Designing a nanobody against a fungal methionine sulfoxide reductase

The target is peptide-methionine (R)-S-oxide reductase from Ascomycota, an enzyme that repairs oxidized methionine in proteins. The sequence used here may be a single domain of it.

Target sequence: MAFPIKKSPEEWKRILCPDRYKILRKKNTEPPGSGEYDSHYPLYGFYICAGCKFPLYKAETKFKSGCGWPSFYQSIENSVKRIPDLSGGRIRTEIVCSQCGGHLGHVFKGEGFNVPTDERHCVNSLSILYKNIKD

Starting nanobody: QVQLVEYGGGSVQAGGYLRLSCVASGSIDGFIAIGWYRQAPGKERELVASIIDRSVFLYADSVKGRFTISRDNAKNTVYLQMNSLKPEDTAVYYCAAIDLSVDAKIYWGQGTQVTVSS

Computed backbone of the complex, before any changes:
Amino acid sequence: MAFPIKKSPEEWKRILCPDRYKILRKKNTEPPGSGEYDSHYPLYGFYICAGCKFPLYKAETKFKSGCGWPSFYQSIENSVKRIPDLSGGRIRTEIVCSQCGGHLGHVFKGEGFNVPTDERHCVNSLSILYKNIKD
Amino acid sequence: QVQLVEYGGGSVQAGGYLRLSCVASGSIDGFIAIGWYRQAPGKERELVASIIDRSVFLYADSVKGRFTISRDNAKNTVYLQMNSLKPEDTAVYYCAAIDLSVDAKIYWGQGTQVTVSS
């Protein structure tokens, strides 16, 4: 899969701290409940890719799932790509930044949360940065 | 209901230049992002350049150093200066915006054709 923002592993290591590099480029998952944004519910603003800065989620789509990771019911249009993930003996759907391919987490469908999409984008806090609207 | 109109497309020889304009129906100062995408025949639409949160400038690697995005808030206009054009830059170029509403949609212009001949 080709992405318009391409950097070598060495270049990514220079611009990302080690913890973000492991998540975004090596597809690690932060421990549940550990992330800066796990308990973060601003009224306004949006979250950008921590790697390439492209907007991914609006704050209004973030919801409380109880799962230990930031949860969003909808990405900004075309901001996130979905990739089949058969690793770990499970069938899951990986989500990545559409511009740089940075690993975000996984999307789950049909879990019955009271959200408009019946989807949960389960996103690592280390994959995203919060941007307030003119604060 | 953001309306975007592109101007400035056309045909040019390789090594040439064009400047695209995208005029918005309202203030561009409130956009989360505004920028340019392109779609070549048989390919997916891809990011070219975007201004994010009024201050972060993002470029596809294929256009870095050749294209410059800029904005004029007084004219509600975003520009794409395209220098050193190559045949692989041939595409329909779309202006695109993400506004502050809760709507998760991207608002697209109609597109303008850019053709670069060798």
């Amino acid at each position: 899969m080709a992405f318009p923002i391409k950097k070598s592993p060495e270049e990514w290591k220079r611009i990302l701290c080690p913890d973000r590099y492991k998540i975004l480029r090596k597809k690690n998952t932060e421990p549940p409940g550990s992330g800066e944004y796990d308990s973060h519910y601003p009224l306004y603003g949006f979250y950008i890719c921590a790697g390439c800065k492209f907007p991914l989620y609006k704050a209004e789509t973030k919801f409380k799932s109880g799962c230990g990771w930031p949860s969003f019911y909808q990405s900004i249009e075309n901001s996130v790509k979905r990739i089949p993930d058969l690793s770990g003996g499970r069938i899951r759907t990986e989500i990545v930044c559409s511009q740089c391919g940075g690993h975000l987490g996984h999307v789950f469908k049909g879990e019955g949360f009271n959200v408009p999409t019946d989807e949960r984008h389960c996103v690592n806090s280390l994959s995203i940065l919060y941007k307030n609207i003119k604060d | 209901q953001v309306q975007l109109v592109e101007y400035g497309g056309g045909s040019v020889q390789a090594g040439g230049y064009l400047r695209l304009s995208c005029v918005a129906s309202g203030s561009i100062d409130g956009f989360i992002a505004i920028g340019w995408y392109r779609q070549a025949p048989g390919k997916e639409r891809e990011l070219v350049a975007s201004i994010i949160d009024r201050s972060v400038f993002l470029y596809a690697d294929s256009v870095k150093g050749r294209f410059t995005i800029s904005r004029d808030n007084a004219k509600n206009t975003v520009y794409l200066q395209m220098n050193s054009l190559k045949p692989e830059d041939t595409a329909v170029y779309y202006c695109a915006a993400i506004d502050l509403s809760v709507d998760a949609k991207i608002y697209w212009g109609q597109g303008t054709q850019v053709t670069v001949s060798s």

Residues are numbered sequentially along each chain, not by an antibody scheme. The site on the target is mostly loops, with some strand and helix. It offers nonpolar side chains such as Phe46, Phe54, Pro55, Ile76 and Ile133, along with the charged Lys53, Lys58, Glu60 and Glu77. The nanobody meets it with all three binding loops (CDR1, CDR2 and CDR3) and part of its framework.

Every structure here is computed, and every effect reflects a prediction model's assessment of the interface, not a measurement. Each trial mutates the best design so far, the incumbent, and is compared with it.

Trial 1. G30R/I34M/R54Y is predicted to weaken binding greatly. Binder positions 30 and 34 in CDR1 and 54 in CDR2 have no stable contact with the target, before or after. Elsewhere, binder Ile32 loses target Pro55, and binder Asp61 loses its hydrogen bond to the backbone of target Lys6. These small changes do not readily explain so large a drop, and no single mutation can be blamed.

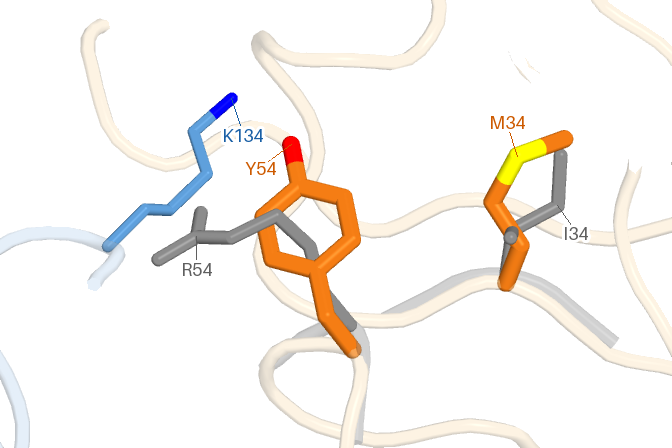
R54Y and I34M with target Lys134, showing old side chains in gray, new ones in orange and the target's residue in blue. Each close-up shows one of several predicted models, with close polar atoms joined by dashes; only those that persist from model to model count as bonds in the text.

Trial 2. The CDR2 mutation L58G is predicted to weaken binding. The leucine rests against target Ile5 and Phe54, whereas glycine, with no side chain, only grazes target Pro4 and Ile5. The nanobody shifts, gaining some contacts but losing those of its Ile32 with target Phe46 and its Ile52 with target Pro55. The leucine's bulk probably helps set how the binder sits.

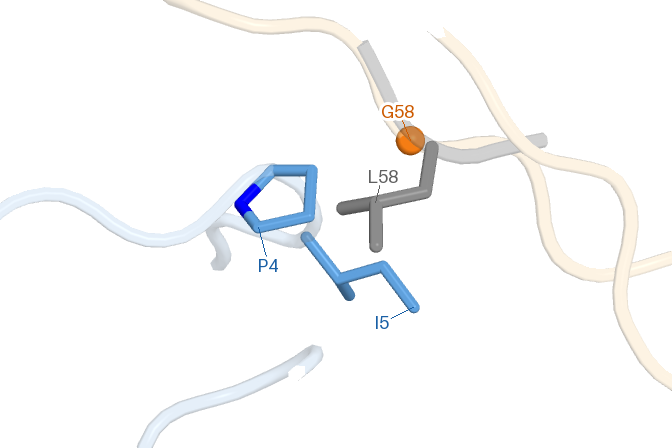
L58G with target Pro4 and Ile5, the old binder overlaid on the new pose.

Trial 3. With I32S in CDR1, binding is predicted to weaken. Isoleucine lies against target Phe46 and Pro55, which serine hardly reaches. In CDR3, binder Leu100 also trades target Ile133 for Phe46. A small hydroxyl side chain seems a poor replacement for hydrocarbon beside these nonpolar rings.

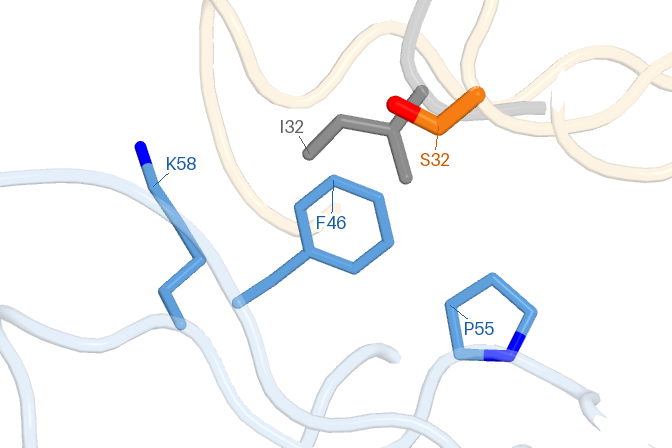
I32S with target Phe46, Pro55 and Lys58.

Trial 4. R54K is predicted to leave binding about the same. Neither arginine nor lysine at this CDR2 position holds a lasting contact, and the positive charge is preserved. The hydrogen bond from binder Asp61 to the backbone of target Lys6 disappears again, suggesting that it matters little. The starting design remains the incumbent.

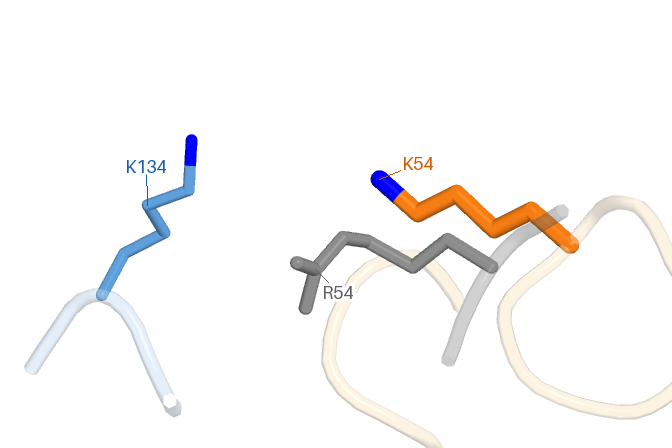
R54K with target Lys134.

Trial 5. Together, I32W/L100W/A104L are predicted to weaken binding. In CDR1, Trp32 keeps target Phe46 and Pro55, adds Ile48 and Lys131, and hydrogen bonds to the backbone of Lys53. In CDR3, Trp100 touches target Phe46 as well as Ile133. Binder Leu104 meets target Phe46, Pro55, Lys58 and Ile76, but lacks the alanine's backbone hydrogen bond with target Glu77. The binder moves, and its Ile52 leaves target Phe54 and Pro55. Larger side chains converging on one patch may gain local contact at the expense of the overall fit.

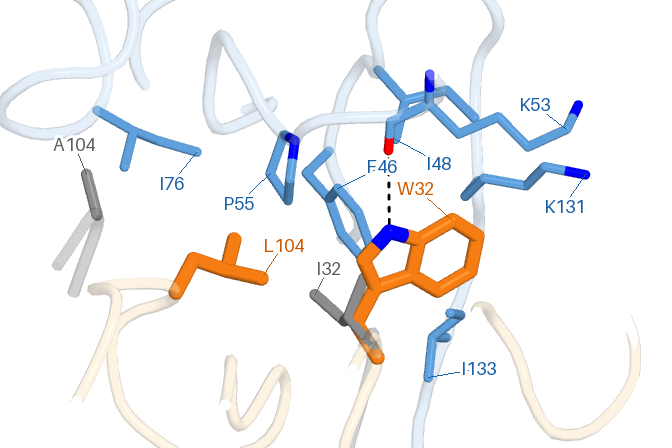
I32W and A104L with target residues including Phe46, Pro55 and Ile76, the old binder overlaid on the new pose.

Trial 6. L58F/D103A/I106T is predicted to weaken binding sharply. In the incumbent, Leu58 touches target Ile5 and Phe54. Its CDR3 residues Asp103 and Ile106 hydrogen bond through their backbones to target Lys58 and Glu77, respectively, and Ile106 also leans on target Glu77 and Asn78. The variant cannot be placed reliably on the target, so its contacts are unknown and the loss belongs to the set.

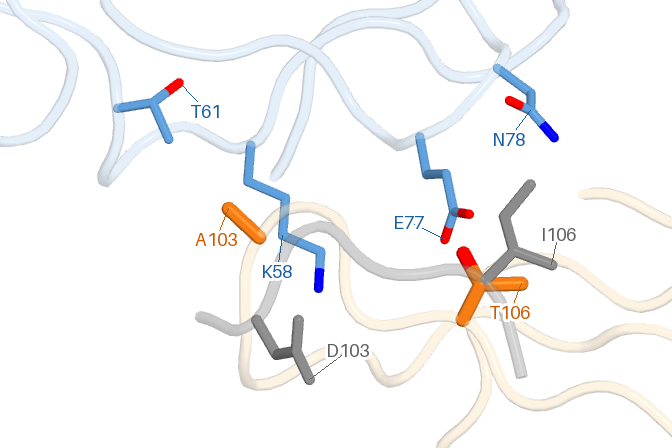
D103A and I106T overlaid on the incumbent's pose, with target Lys58, Thr61, Glu77 and Asn78.

Trial 7. For I32V/L100A/I106S, the prediction is much weaker binding. The mutations shrink side chains that touch the target: Ile32 at Phe46 and Pro55, Leu100 at Ile133, and Ile106 at Glu77 and Asn78. Again no trustworthy arrangement of the complex emerges. Stripping nonpolar surface from CDR1 and CDR3 at once is a plausible cause, though the individual effects cannot be separated.

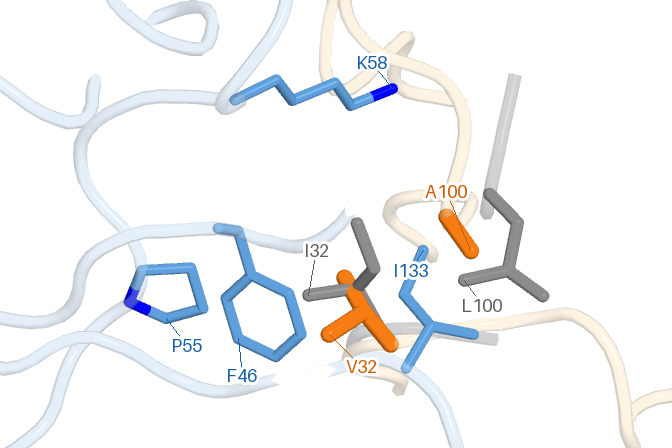
I32V and L100A overlaid on the incumbent's pose, with target Phe46, Pro55, Lys58 and Ile133.

Trial 8. G30R/I52V/L100Y is predicted to strengthen binding, and it becomes the incumbent. Binder Arg30 has no settled contact, and Val52 keeps target Pro55 while giving up Phe54. The biggest change is in CDR3. Where Leu100 touches only target Ile133, Tyr100 also lies against Gly45, Lys58 and Glu60. It hydrogen bonds to target Glu60 and the Gly45 backbone, while its own backbone bonds to Lys58. A ring tipped with a hydroxyl seems well suited to this partly polar surface, although this trial alone cannot divide the credit.

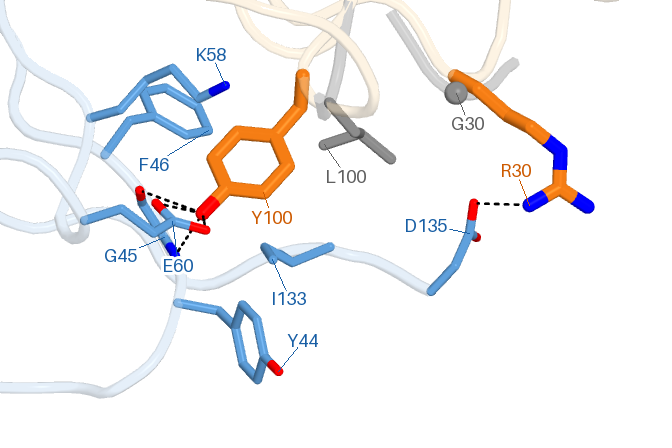
L100Y and G30R with target residues including Gly45, Lys58, Glu60 and Ile133.

Trial 9. A104P, in CDR3, is predicted to weaken binding severely. Proline retains the backbone hydrogen bond with target Glu77 and adds contact with target Gln74. However, binder Tyr100 loses its hold on target Gly45 and its backbone bond to Lys58. Proline restricts backbone geometry, so it may reshape the loop enough to unseat a residue several positions away.

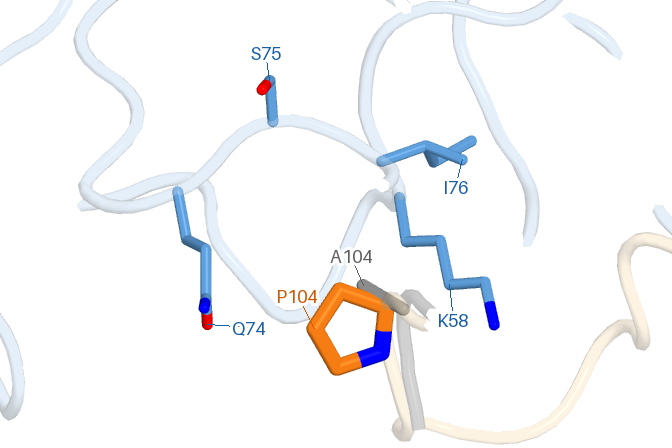
A104P with target Lys58, Gln74, Ser75 and Ile76.

Trial 10. Shortening a CDR2 side chain with L58V is predicted to weaken binding greatly. Leucine reaches target Phe54, while valine only brushes Ile5 and Cys52. Binder Tyr100, on another loop, again loses target Gly45 and its backbone bond to Lys58. Taken with L58G, this suggests that position 58 needs reach, and that being nonpolar is not enough.

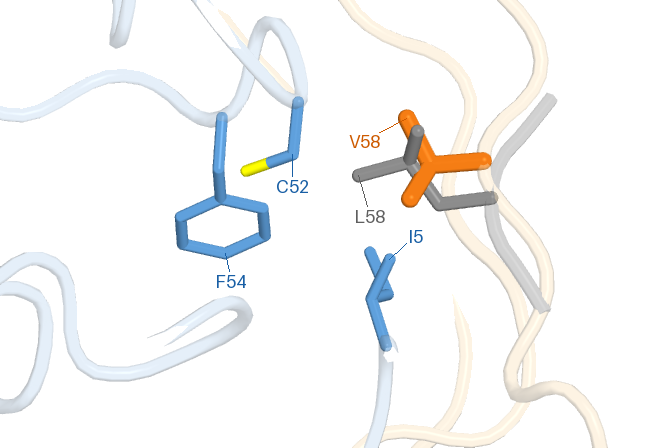
L58V with target Ile5, Cys52 and Phe54.

Trial 11. The reversion Y100L is predicted to weaken binding. Leucine touches target Phe46 and Ile133 and keeps the backbone bond to Lys58, but it cannot supply tyrosine's hydrogen bonds to target Gly45 and Glu60. Because binder Arg30 and Val52 stay in place, this comparison isolates the tyrosine and supports it as a source of the gain in trial 8.

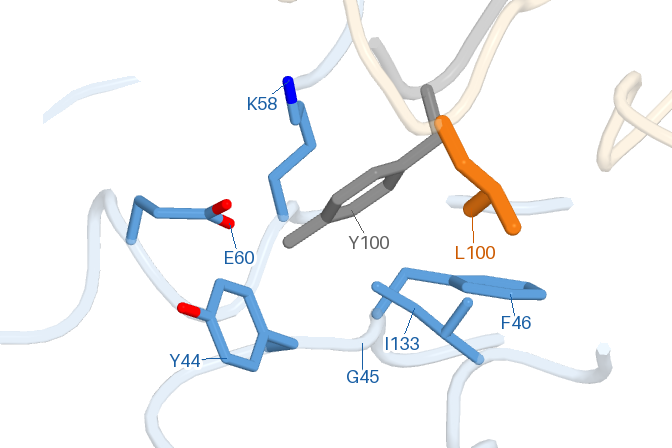
Y100L with target Tyr44, Gly45, Phe46, Lys58, Glu60 and Ile133.

Trial 12. With D103N, predicted binding is essentially unchanged, and the incumbent stays. Aspartate and asparagine at this CDR3 position both make only glancing contact with target Lys58. Removing the negative charge has no clear cost, which argues against an important attraction to that lysine.

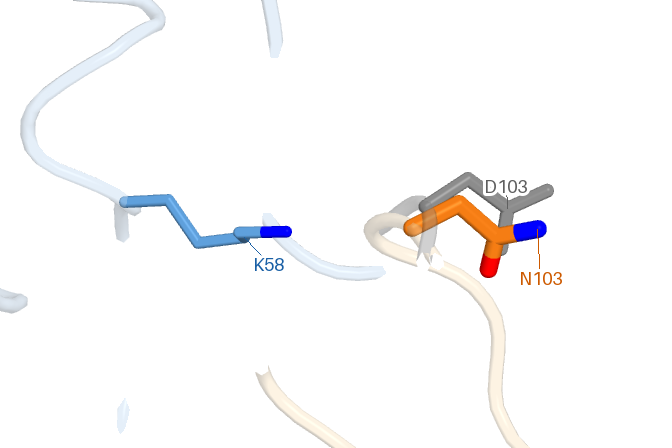
D103N with target Lys58.

Trial 13. V56I, in CDR2, is predicted to strengthen binding and is carried forward. Both residues lie against target Lys53, whose side chain offers a stretch of hydrocarbon below its charged tip. Isoleucine's extra carbon may cover that stretch better. Binder Tyr100 also gains target Tyr44, while binder Leu47 loses target Pro4, so the contacts leave the exact cause open.

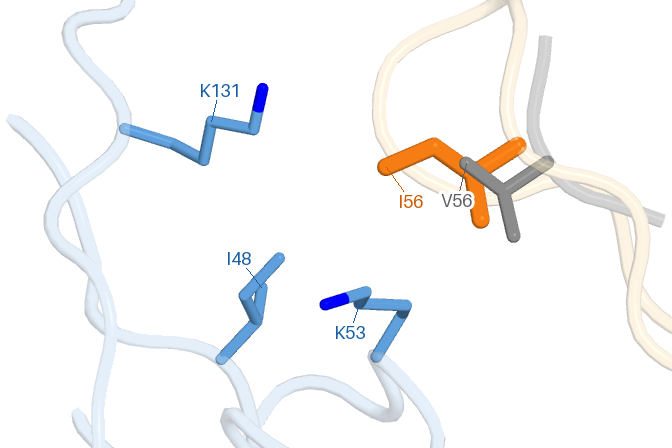
V56I with target Ile48, Lys53 and Lys131.

Trial 14. The CDR1 mutation A33Y is predicted to strengthen binding, giving a new incumbent. Alanine scarcely reaches target Pro55, but tyrosine settles against both Phe54 and Pro55. Framework Tyr37 gains contact with target Pro4 and Gln99, including a hydrogen bond to the latter. Meanwhile, binder Leu47, Val52 and Leu58 lose target Gln99, Pro55 and Phe54, respectively. The new ring appears to take over this nonpolar patch from CDR2, in keeping with how well aromatic rings fit against phenylalanine and proline.

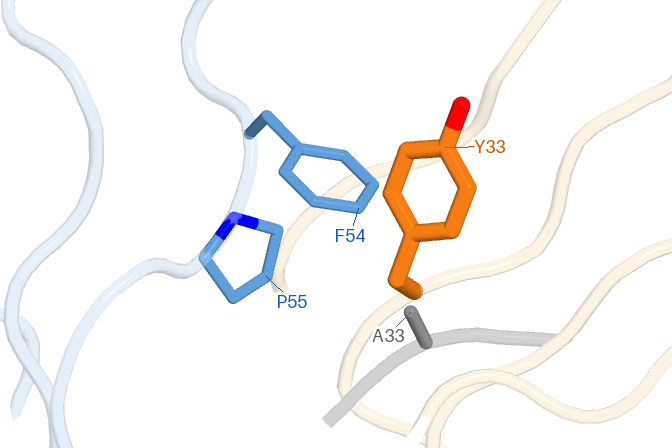
A33Y with target Phe54 and Pro55.

Trial 15. I98L/A104Y/K105L, all in CDR3, is predicted to weaken binding. Binder Tyr104 trades target Ile76 for Thr61 and Gln74 and hydrogen bonds to target Glu60, while binder Tyr100 loses its own bond to that glutamate. Leu98 keeps target Ile76 but drops the isoleucine's contacts with Phe54 and Pro55. Leu105 touches target Glu77, as the lysine does. Competition between the tyrosines and lost nonpolar contact are both plausible causes, and neither is isolated.

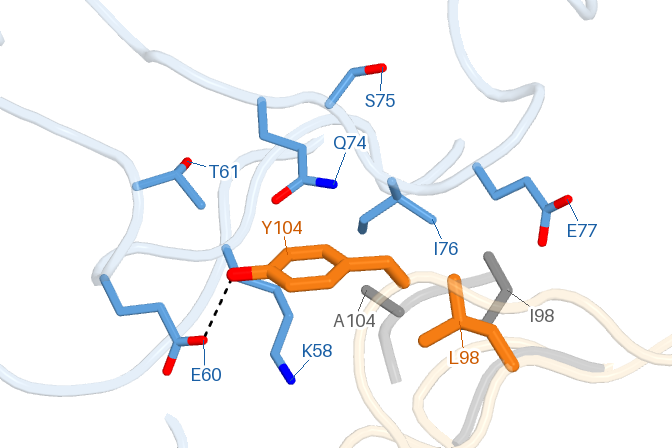
A104Y and I98L with target residues including Lys58, Glu60, Gln74 and Ile76.

The best design is the incumbent from trial 14, carrying G30R/A33Y/I52V/V56I/L100Y. It is predicted to bind much more strongly than the start, and its interface is modelled with confidence.

Final nanobody: QVQLVEYGGGSVQAGGYLRLSCVASGSIDRFIYIGWYRQAPGKERELVASIVDRSIFLYADSVKGRFTISRDNAKNTVYLQMNSLKPEDTAVYYCAAIDYSVDAKIYWGQGTQVTVSS

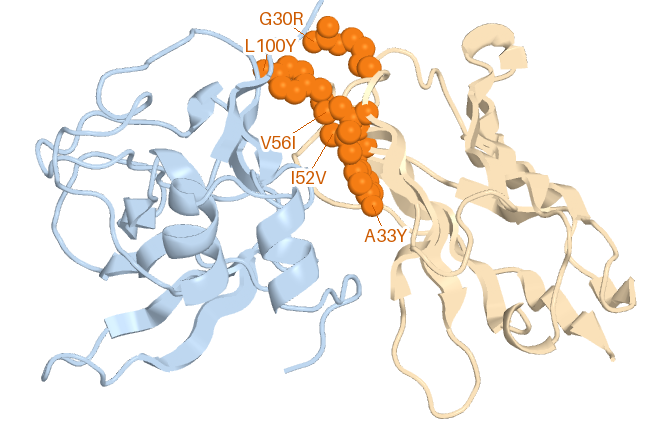
The whole final complex, with the target in pale blue, the binder in pale orange and side chains that differ from the start as orange spheres.

The predictions favor a binder that covers the target's Phe46, Phe54 and Pro55 with nonpolar and aromatic side chains. Binder Ile32, Tyr33, Ile98 and Ile106 do much of this. Beside that patch, they favor tyrosine at binder position 100, where it combines ring contact with hydrogen bonds to target Gly45 and Glu60. In CDR2, they favor isoleucine at 56 and leucine at 58, both of which end up against target Lys53. Alanine remains the preferred residue tried at binder position 104, whose backbone pairs with target Glu77, and framework Tyr37 and Leu47 extend the interface to target Pro4.

The same predictions argue against shortening binder residue 58, putting serine at 32 or proline at 104, and enlarging or shrinking several contact residues together as in trials 5 and 7. Conservative swaps at binder positions 54 and 103 make little difference. Added contacts do not guarantee a predicted gain, so check what each mutation displaces, especially the hydrogen bonds of binder Tyr100.